Mutational analysis of a minibinder designed against ribosomal protein uS10

The target was small ribosomal subunit protein uS10 from Aphidomorpha.

Target sequence: MDMEFKDVENTPTDQKRHKIRITLTSKNIKSLESVCSEMIADIKKRKLPVKGPVRMPTKFLRITTRKTPCGEGSKTWDRFQMRIHKRVIDLKCPSDKVKQITSVNLEPGVIAEVSIASE

Starting minibinder: GEEEGMSLEDLVWRLFVRIYRRLKRRYGEDSDRTIRRTWRIIKRNLKRLDPELRVEVDDEEEDEEEAEEERNFELDEEDERILRIIYRKLLRQ

This is the structural model for those sequences.
Amino acid sequence: MDMEFKDVENTPTDQKRHKIRITLTSKNIKSLESVCSEMIADIKKRKLPVKGPVRMPTKFLRITTRKTPCGEGSKTWDRFQMRIHKRVIDLKCPSDKVKQITSVNLEPGVIAEVSIASE
Amino acid sequence: GEEEGMSLEDLVWRLFVRIYRRLKRRYGEDSDRTIRRTWRIIKRNLKRLDPELRVEVDDEEEDEEEAEEERNFELDEEDERILRIIYRKLLRQ
């Protein structure tokens, strides 16, 4: 196909591309996966190079307590656990595009962090 | 206001996020290290309230300098309030 986009979307930008790492962290795996999918789809729609999502090891907190804190307790133990899930997305984009990518589809309960890697 | 209607999980997450963001602003470390430090601070403060709690966190590695910084990490009044609500809910489950 000889068909090229004749739109301005093929206009070269004068911005140097940077390595951008987006780290997404959440207790809710479904929200995290949803945000990851939407973010990656948006990056691909913008035709930017993207790698990921990389699933990092889940970290957790466990607390074991007695069920009856006062006096004549049963010896029953309760256990609370919270899992922290993390995904990493790497991309190359001009710095003026980073805000657009990271501001889309942010759900409450997902921490999104952006770092710019040195070349 | 009290977060009595929130689940234990949501309260722990809220405290986590508050401490995590503060550590990130103060030290600027990578997310993996910041998660570990956040959990250690929560563990330390829960054990301050009740030394008989059994609290486990992943990758309990200690640098003495980090431990000093974490001992000196001050919870603000809102953090402390949330922590106490968490503690009460832990005792009731």

All structures and binding effects described here were predicted by computation, and none was measured.

Step 1. The starting design, serving as the first template, received V12M, W13V and D58L. In its first helix, Val12 touched the target's Phe80 and Met82, while Trp13 lay against Ser26, Lys27, Met82, Ile84, Gly109 and Ile111. Binder Asp58 contacted target Lys59 and hydrogen-bonded to the Phe60 backbone. The variant came out far behind in the prediction and could not be placed reliably on the target. Losing the broad indole ring is a plausible cause, although the mutations were not separated.

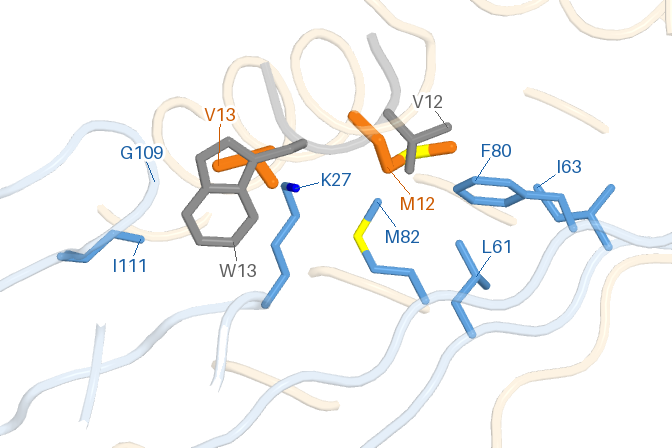
W13V and V12M near target Lys27, Phe80, Met82 and Ile111, with old side chains in gray, new ones in orange and target residues in blue. Throughout, dashed lines are the polar contacts of just the one model drawn; only those that persist from model to model count as bonds in the text.

Step 2. F16K replaced a first-helix phenylalanine that rested on the target's Ile84. A much weaker binder was expected, and no dependable bound arrangement emerged. Lysine probably lost the hydrophobic contact while bringing a charge into a nonpolar environment.

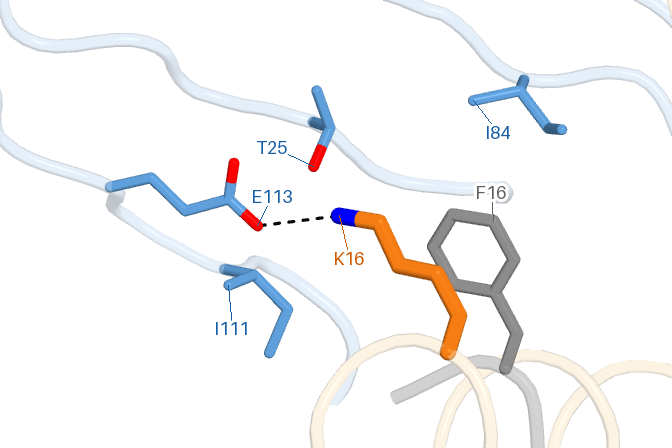
F16K beside target Thr25, Ile84 and Ile111.

Step 3. W13H changed only the tryptophan that spanned the target surface from Lys27 to Ile111. This design fell behind the template in the prediction. Histidine still reached target Lys27, Met82 and Gly109, but not Ser26, Ile84 or Ile111, suggesting that a smaller, more polar ring could not cover the hydrophobic patch.

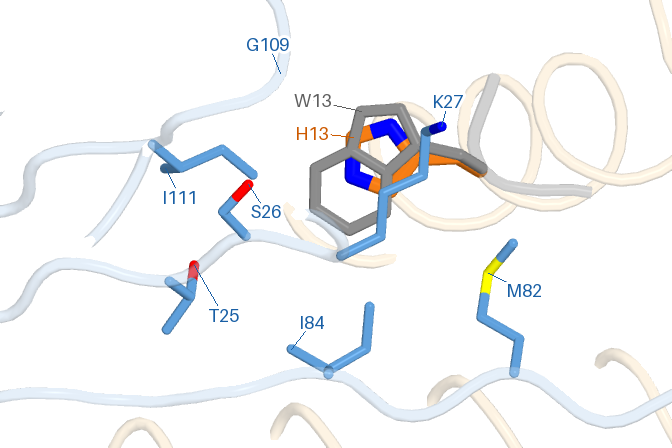
W13H among target Ser26, Lys27, Met82, Ile84, Gly109 and Ile111.

Step 4. S31T added a methyl group to a second-helix serine that hydrogen-bonded to the target's Lys86. The variant was expected to bind more weakly. Threonine touched target Thr23 and Lys86, but its hydrogen bond went to Glu113. The bulkier side chain may have been unable to adopt serine's more favorable geometry.

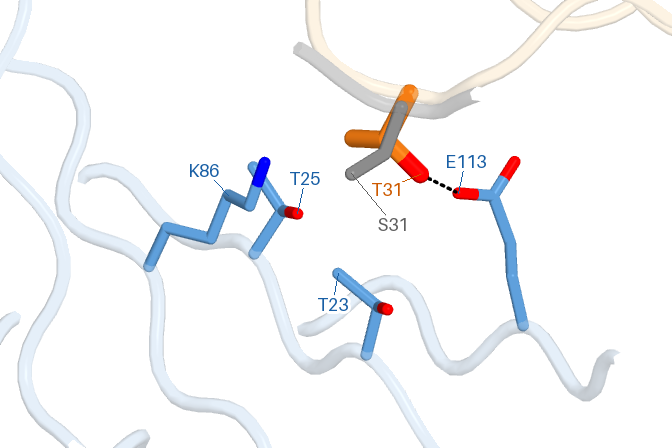
S31T with target Thr23, Lys86 and Glu113.

Step 5. D10E lengthened a first-helix aspartate that formed a salt bridge with target Lys27. Predicted binding was essentially unchanged, and the template was retained. Glutamate made no lasting contact with the target, so the bridge apparently contributed little.

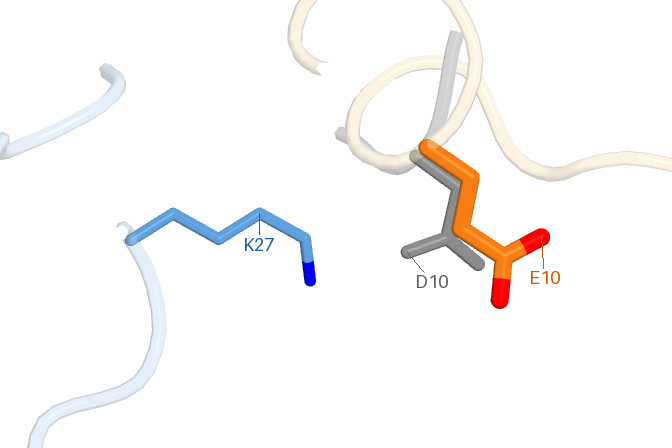
D10E near target Lys27.

Step 6. L8F and R21N were introduced together in the first helix, where Leu8 leaned on the target's Phe80 and Arg21 only grazed its Ile111. The pair came out far behind in the prediction. Phe8 still met Phe80, and Asn21 had no persistent partner on the target. These small differences did not explain so large a loss.

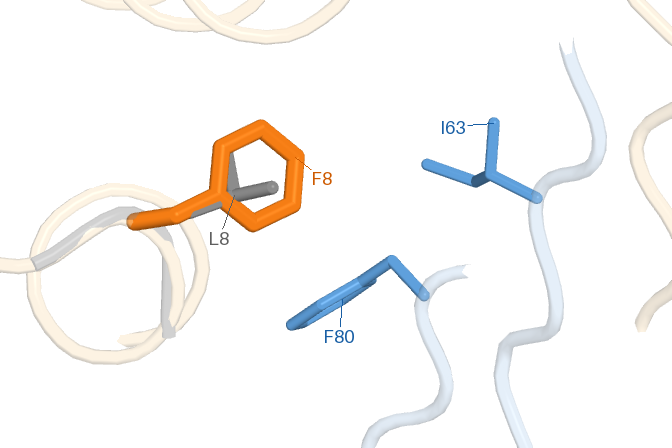
L8F with target Ile63 and Phe80.

Step 7. L8K altered the same neighbor of target Phe80, accompanied by L91T at a fourth-helix position with no regular target contact. The prediction put this variant level with the template, which was kept. Lys8 stayed against Phe80, and binder Leu90 now reached it too, while Thr91 remained unengaged. Lysine's aliphatic stem may have substituted adequately for leucine.

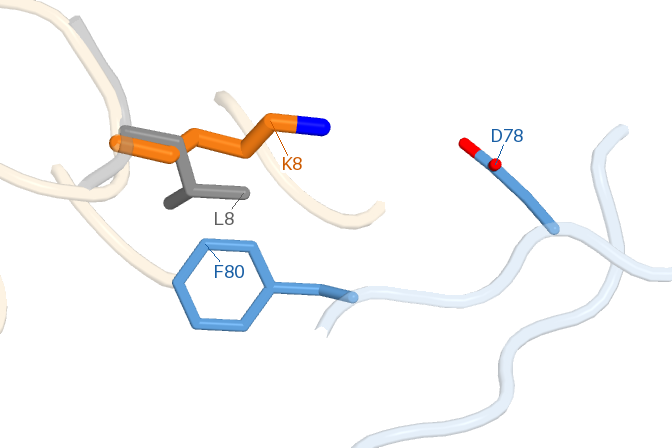
L8K beside target Asp78 and Phe80.

Step 8. V17F, R36D and D58M were combined. Binder Val17 touched target Ile111, Arg36 lay against the similarly charged Lys59, and Asp58 contacted Lys59 and the Phe60 backbone. Expected binding hardly moved, and the mutations were dropped. Phe17 kept the Ile111 contact, and Met58 touched Lys59 and Phe60 without the hydrogen bonds. Asp36 formed a salt bridge with Lys59, but binder Asp32 lost its own, so the charge reversal may merely have exchanged partners.

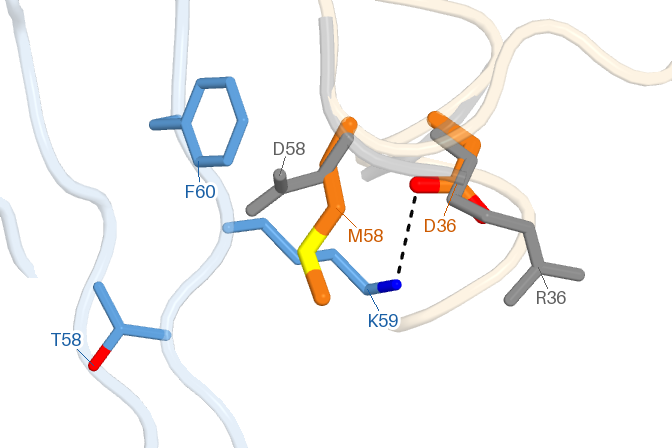
D58M and R36D near target Thr58, Lys59 and Phe60.

Step 9. T34A, V55I and E62V followed. Of the original binder residues, only Val55, in the strand paired with the target, had a stable contact, with Ile63. This variant came out ahead in the prediction and became the template. Ile55 also rested on Ile63, while Ala34 and Val62 stayed off the interface. Fuller packing by isoleucine or better helix formation by alanine might have helped, but the contacts did not identify a cause.

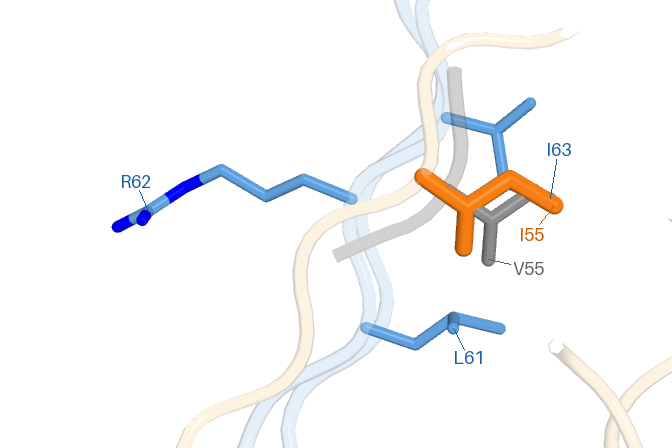
V55I against target Leu61, Arg62 and Ile63.

Step 10. R54K changed a strand residue whose backbone hydrogen-bonded to target Thr64 and whose side chain lay on Trp77. The variant was expected to bind about as well as the template and was not adopted. Lysine preserved the backbone bond but lost Trp77, suggesting that this side-chain contact was dispensable.

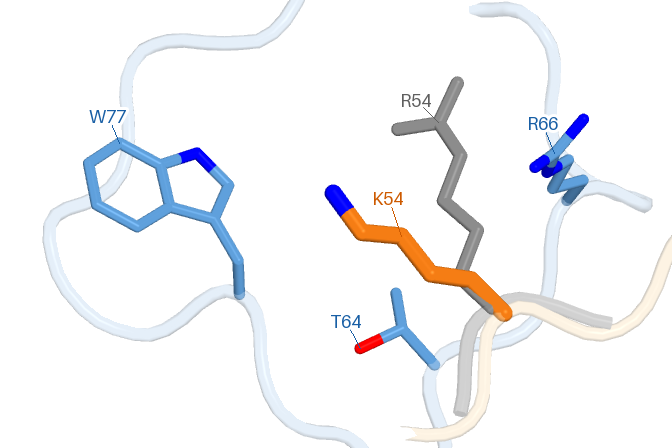
R54K with target Thr64, Arg66 and Trp77.

Step 11. E9D, V17I and the reversion I55V were tested together. Binder Glu9 touched target Lys27 and Met82, Val17 touched Ile111, and Ile55 touched Ile63. The prediction was a tie, leaving the template in place. Asp9 gave up Met82 but formed a salt bridge with Lys27. The other contacts persisted, and binder Leu46 gained one with Ile63, perhaps compensating for the smaller valine.

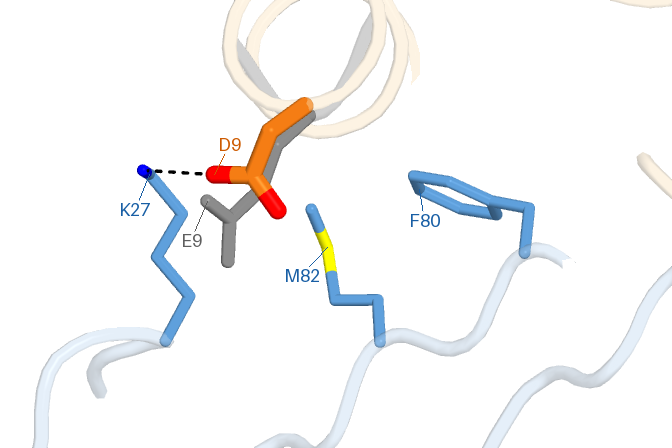
E9D near target Lys27, Phe80 and Met82.

Step 12. V12K and S31R replaced the valine on target Phe80 and Met82 and the serine bonded to target Lys86. The result was expected to be a far weaker binder, and its position on the target was uncertain. Either mutation could have been responsible, since one put a charge on a hydrophobic patch and the other put a large cation beside a lysine.

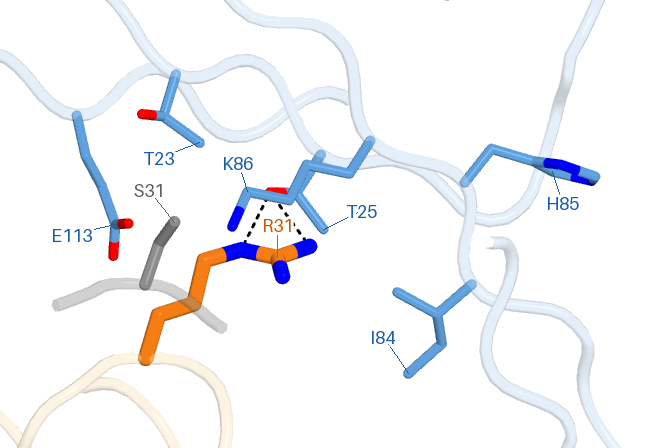
S31R among target Thr23, Thr25, Lys86 and Glu113.

Step 13. E9F was paired with Q93S. Binder Glu9 lay against target Lys27 and Met82, while the terminal Gln93 brushed Asp78, Arg79 and Phe80. The design came out neither ahead nor behind in the prediction and was set aside. Phe9 added Phe80 to its predecessor's contacts, and Ser93 only skimmed target Lys67 and Asp78. Extra hydrophobic surface at position 9 apparently offered little.

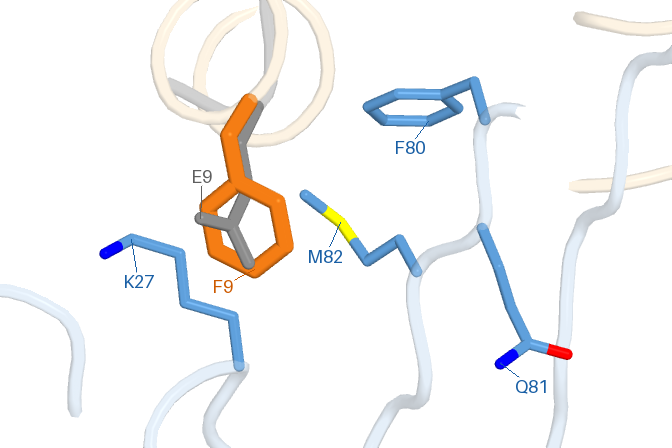
E9F beside target Lys27, Phe80 and Met82.

Step 14. E9S and L91M changed the glutamate next to target Lys27 and Met82 and a fourth-helix leucine that had no sustained target contact. A stronger binder was expected, and both mutations entered the template. Ser9 hydrogen-bonded to Lys27, while Met91 came only marginally into contact with target Lys67. A short polar side chain may have suited this edge of the site, but its effect was not isolated.

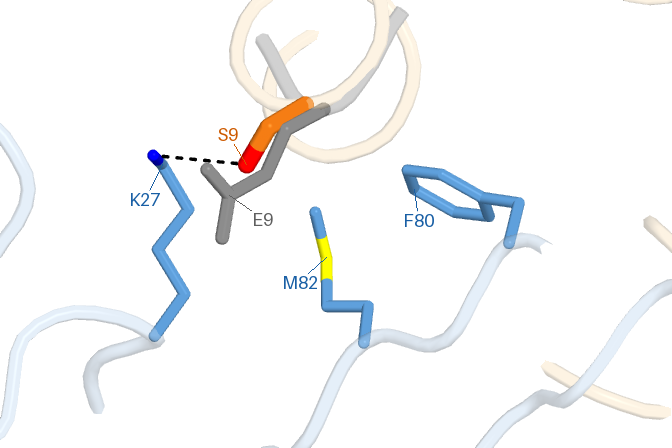
E9S with target Lys27, Phe80 and Met82.

Step 15. R21F replaced the first-helix arginine that just reached target Ile111. The prediction showed no appreciable difference, so arginine stayed. Phenylalanine settled against Ile111 and Glu113, but binder Val17 lost its hold on Ile111, and the gain and loss may have cancelled.

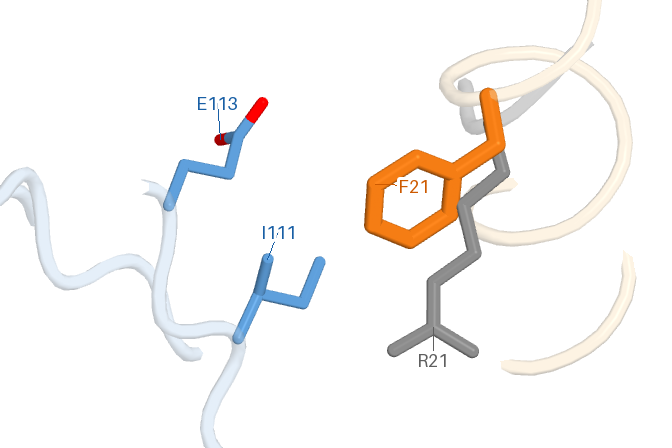
R21F near target Ile111 and Glu113.

Step 16. W39L reduced a second-helix tryptophan that contacted the target's Phe60, Leu61, Met82 and Ile84. The variant came out ahead in the prediction and was carried forward as the template. Leucine retained only Ile84, and binder Asp32 lost its salt bridge to target Lys86, but binder Phe16 now reached Met82. The tryptophan may have crowded the interface, its removal letting the first helix sit more closely.

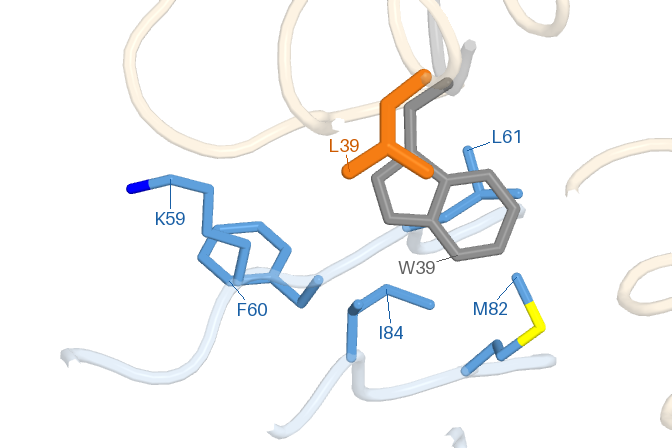
W39L among target Phe60, Leu61, Met82 and Ile84.

Step 17. I35W and I42M were made in the second helix, where Ile35 rested on target Lys59 and Ile84, and Ile42 was only loosely in touch with Leu61. The combination was expected to weaken binding. Trp35 extended to target Lys86 and Met42 remained marginal, while binder Phe16 lost Met82. Renewed bulk on this helix may have undone the closer fit, though neither mutation was tested alone.

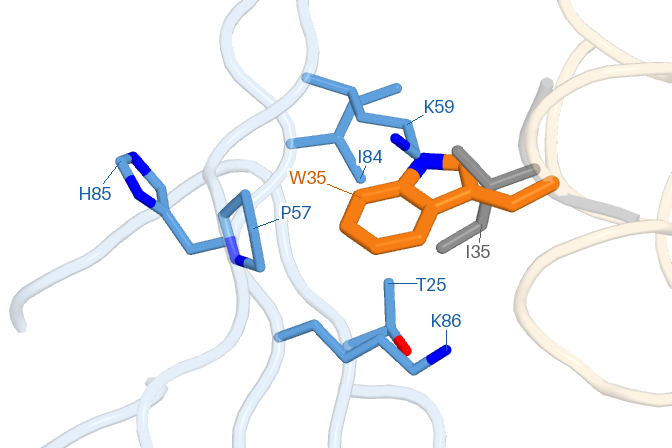
I35W with target Lys59, Ile84 and Lys86.

Step 18. V12I and W13T altered the valine on target Phe80 and Met82 and the neighboring tryptophan that covered Met82, Ile84, Ile111 and nearby loops. The prediction placed this design far behind. Ile12 added target Leu61, but Thr13 engaged only Lys27, to which it hydrogen-bonded, as did the backbone of binder Ser9. Binder Phe16 lost Met82, and binder Lys24 lost its salt bridge with Glu113. In keeping with step 3, removing the indole was the likelier cause.

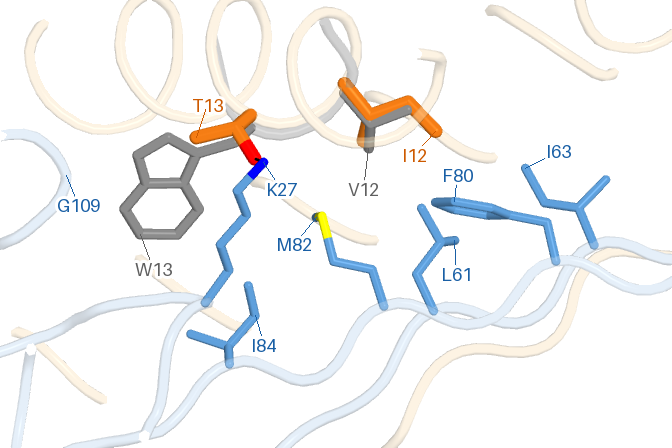
W13T and V12I near target Lys27, Leu61, Phe80, Met82 and Ile84.

Step 19. I55V and M91R changed the strand residue on target Ile63 and a methionine with no consistent target contact. Expected binding was comparable, and the template stood. Val55 kept Ile63, again joined by binder Leu46, while Arg91 merely skirted target Thr65 and Arg66. Valine and isoleucine thus seemed largely interchangeable at position 55.

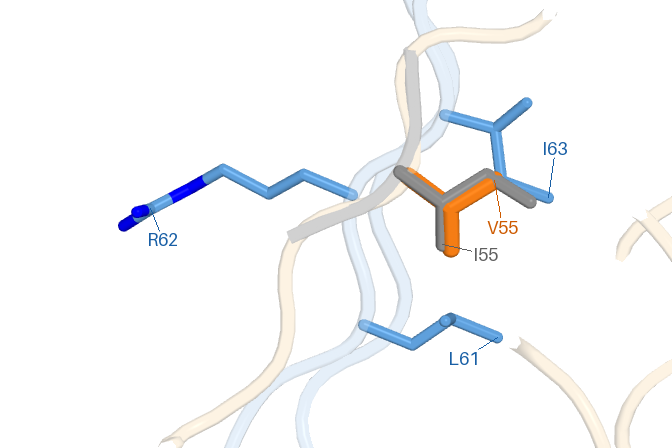
I55V against target Leu61, Arg62 and Ile63.

The best design was the template from step 16, carrying E9S, T34A, W39L, V55I, E62V and L91M. It came out far ahead of the starting design in the prediction, with a confidently modelled interface.

Final sequence: GEEEGMSLSDLVWRLFVRIYRRLKRRYGEDSDRAIRRTLRIIKRNLKRLDPELRIEVDDEEVDEEEAEEERNFELDEEDERILRIIYRKLMRQ

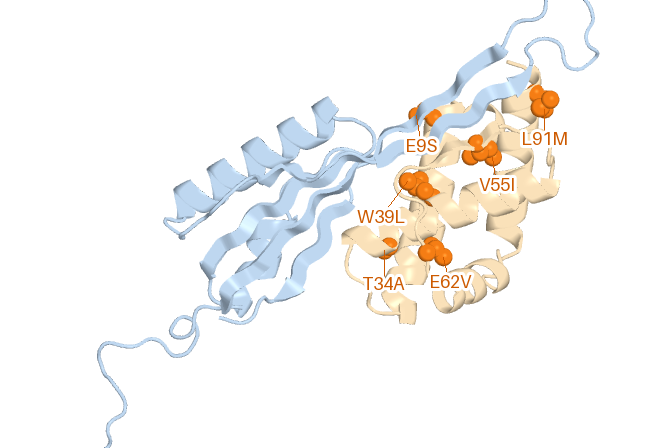
The whole final complex, with the target in pale blue, the binder in pale orange and side chains differing from the start as orange spheres.

Overall, the predictions favored a binder that covered the target's hydrophobic surface at Phe80, Met82, Ile84 and Ile111. Binder Trp13 and Phe16 were central, with Val12 alongside, and the second helix was better served by leucine than tryptophan at position 39, next to Ile35. Around this core, the favored design had a small hydrogen-bonding Ser31 at target Lys86, Ser9 at Lys27, Asp32 at Lys59, and Tyr20 and Lys24 at Glu113. Its strand paired through the backbone with target Arg62 and Thr64, placing a branched aliphatic residue at position 55 on Ile63.

The predictions argued against shrinking Trp13, putting a charge at position 16 or enlarging Ser31. Less certainly, because the mutations were combined with others, they disfavored lysine at position 12, tryptophan at position 35 and the pairing of L8F with R21N. New peripheral salt bridges and aromatic contacts brought no clear predicted gain, so a well-fitted hydrophobic core appeared to matter more than added contacts at its rim.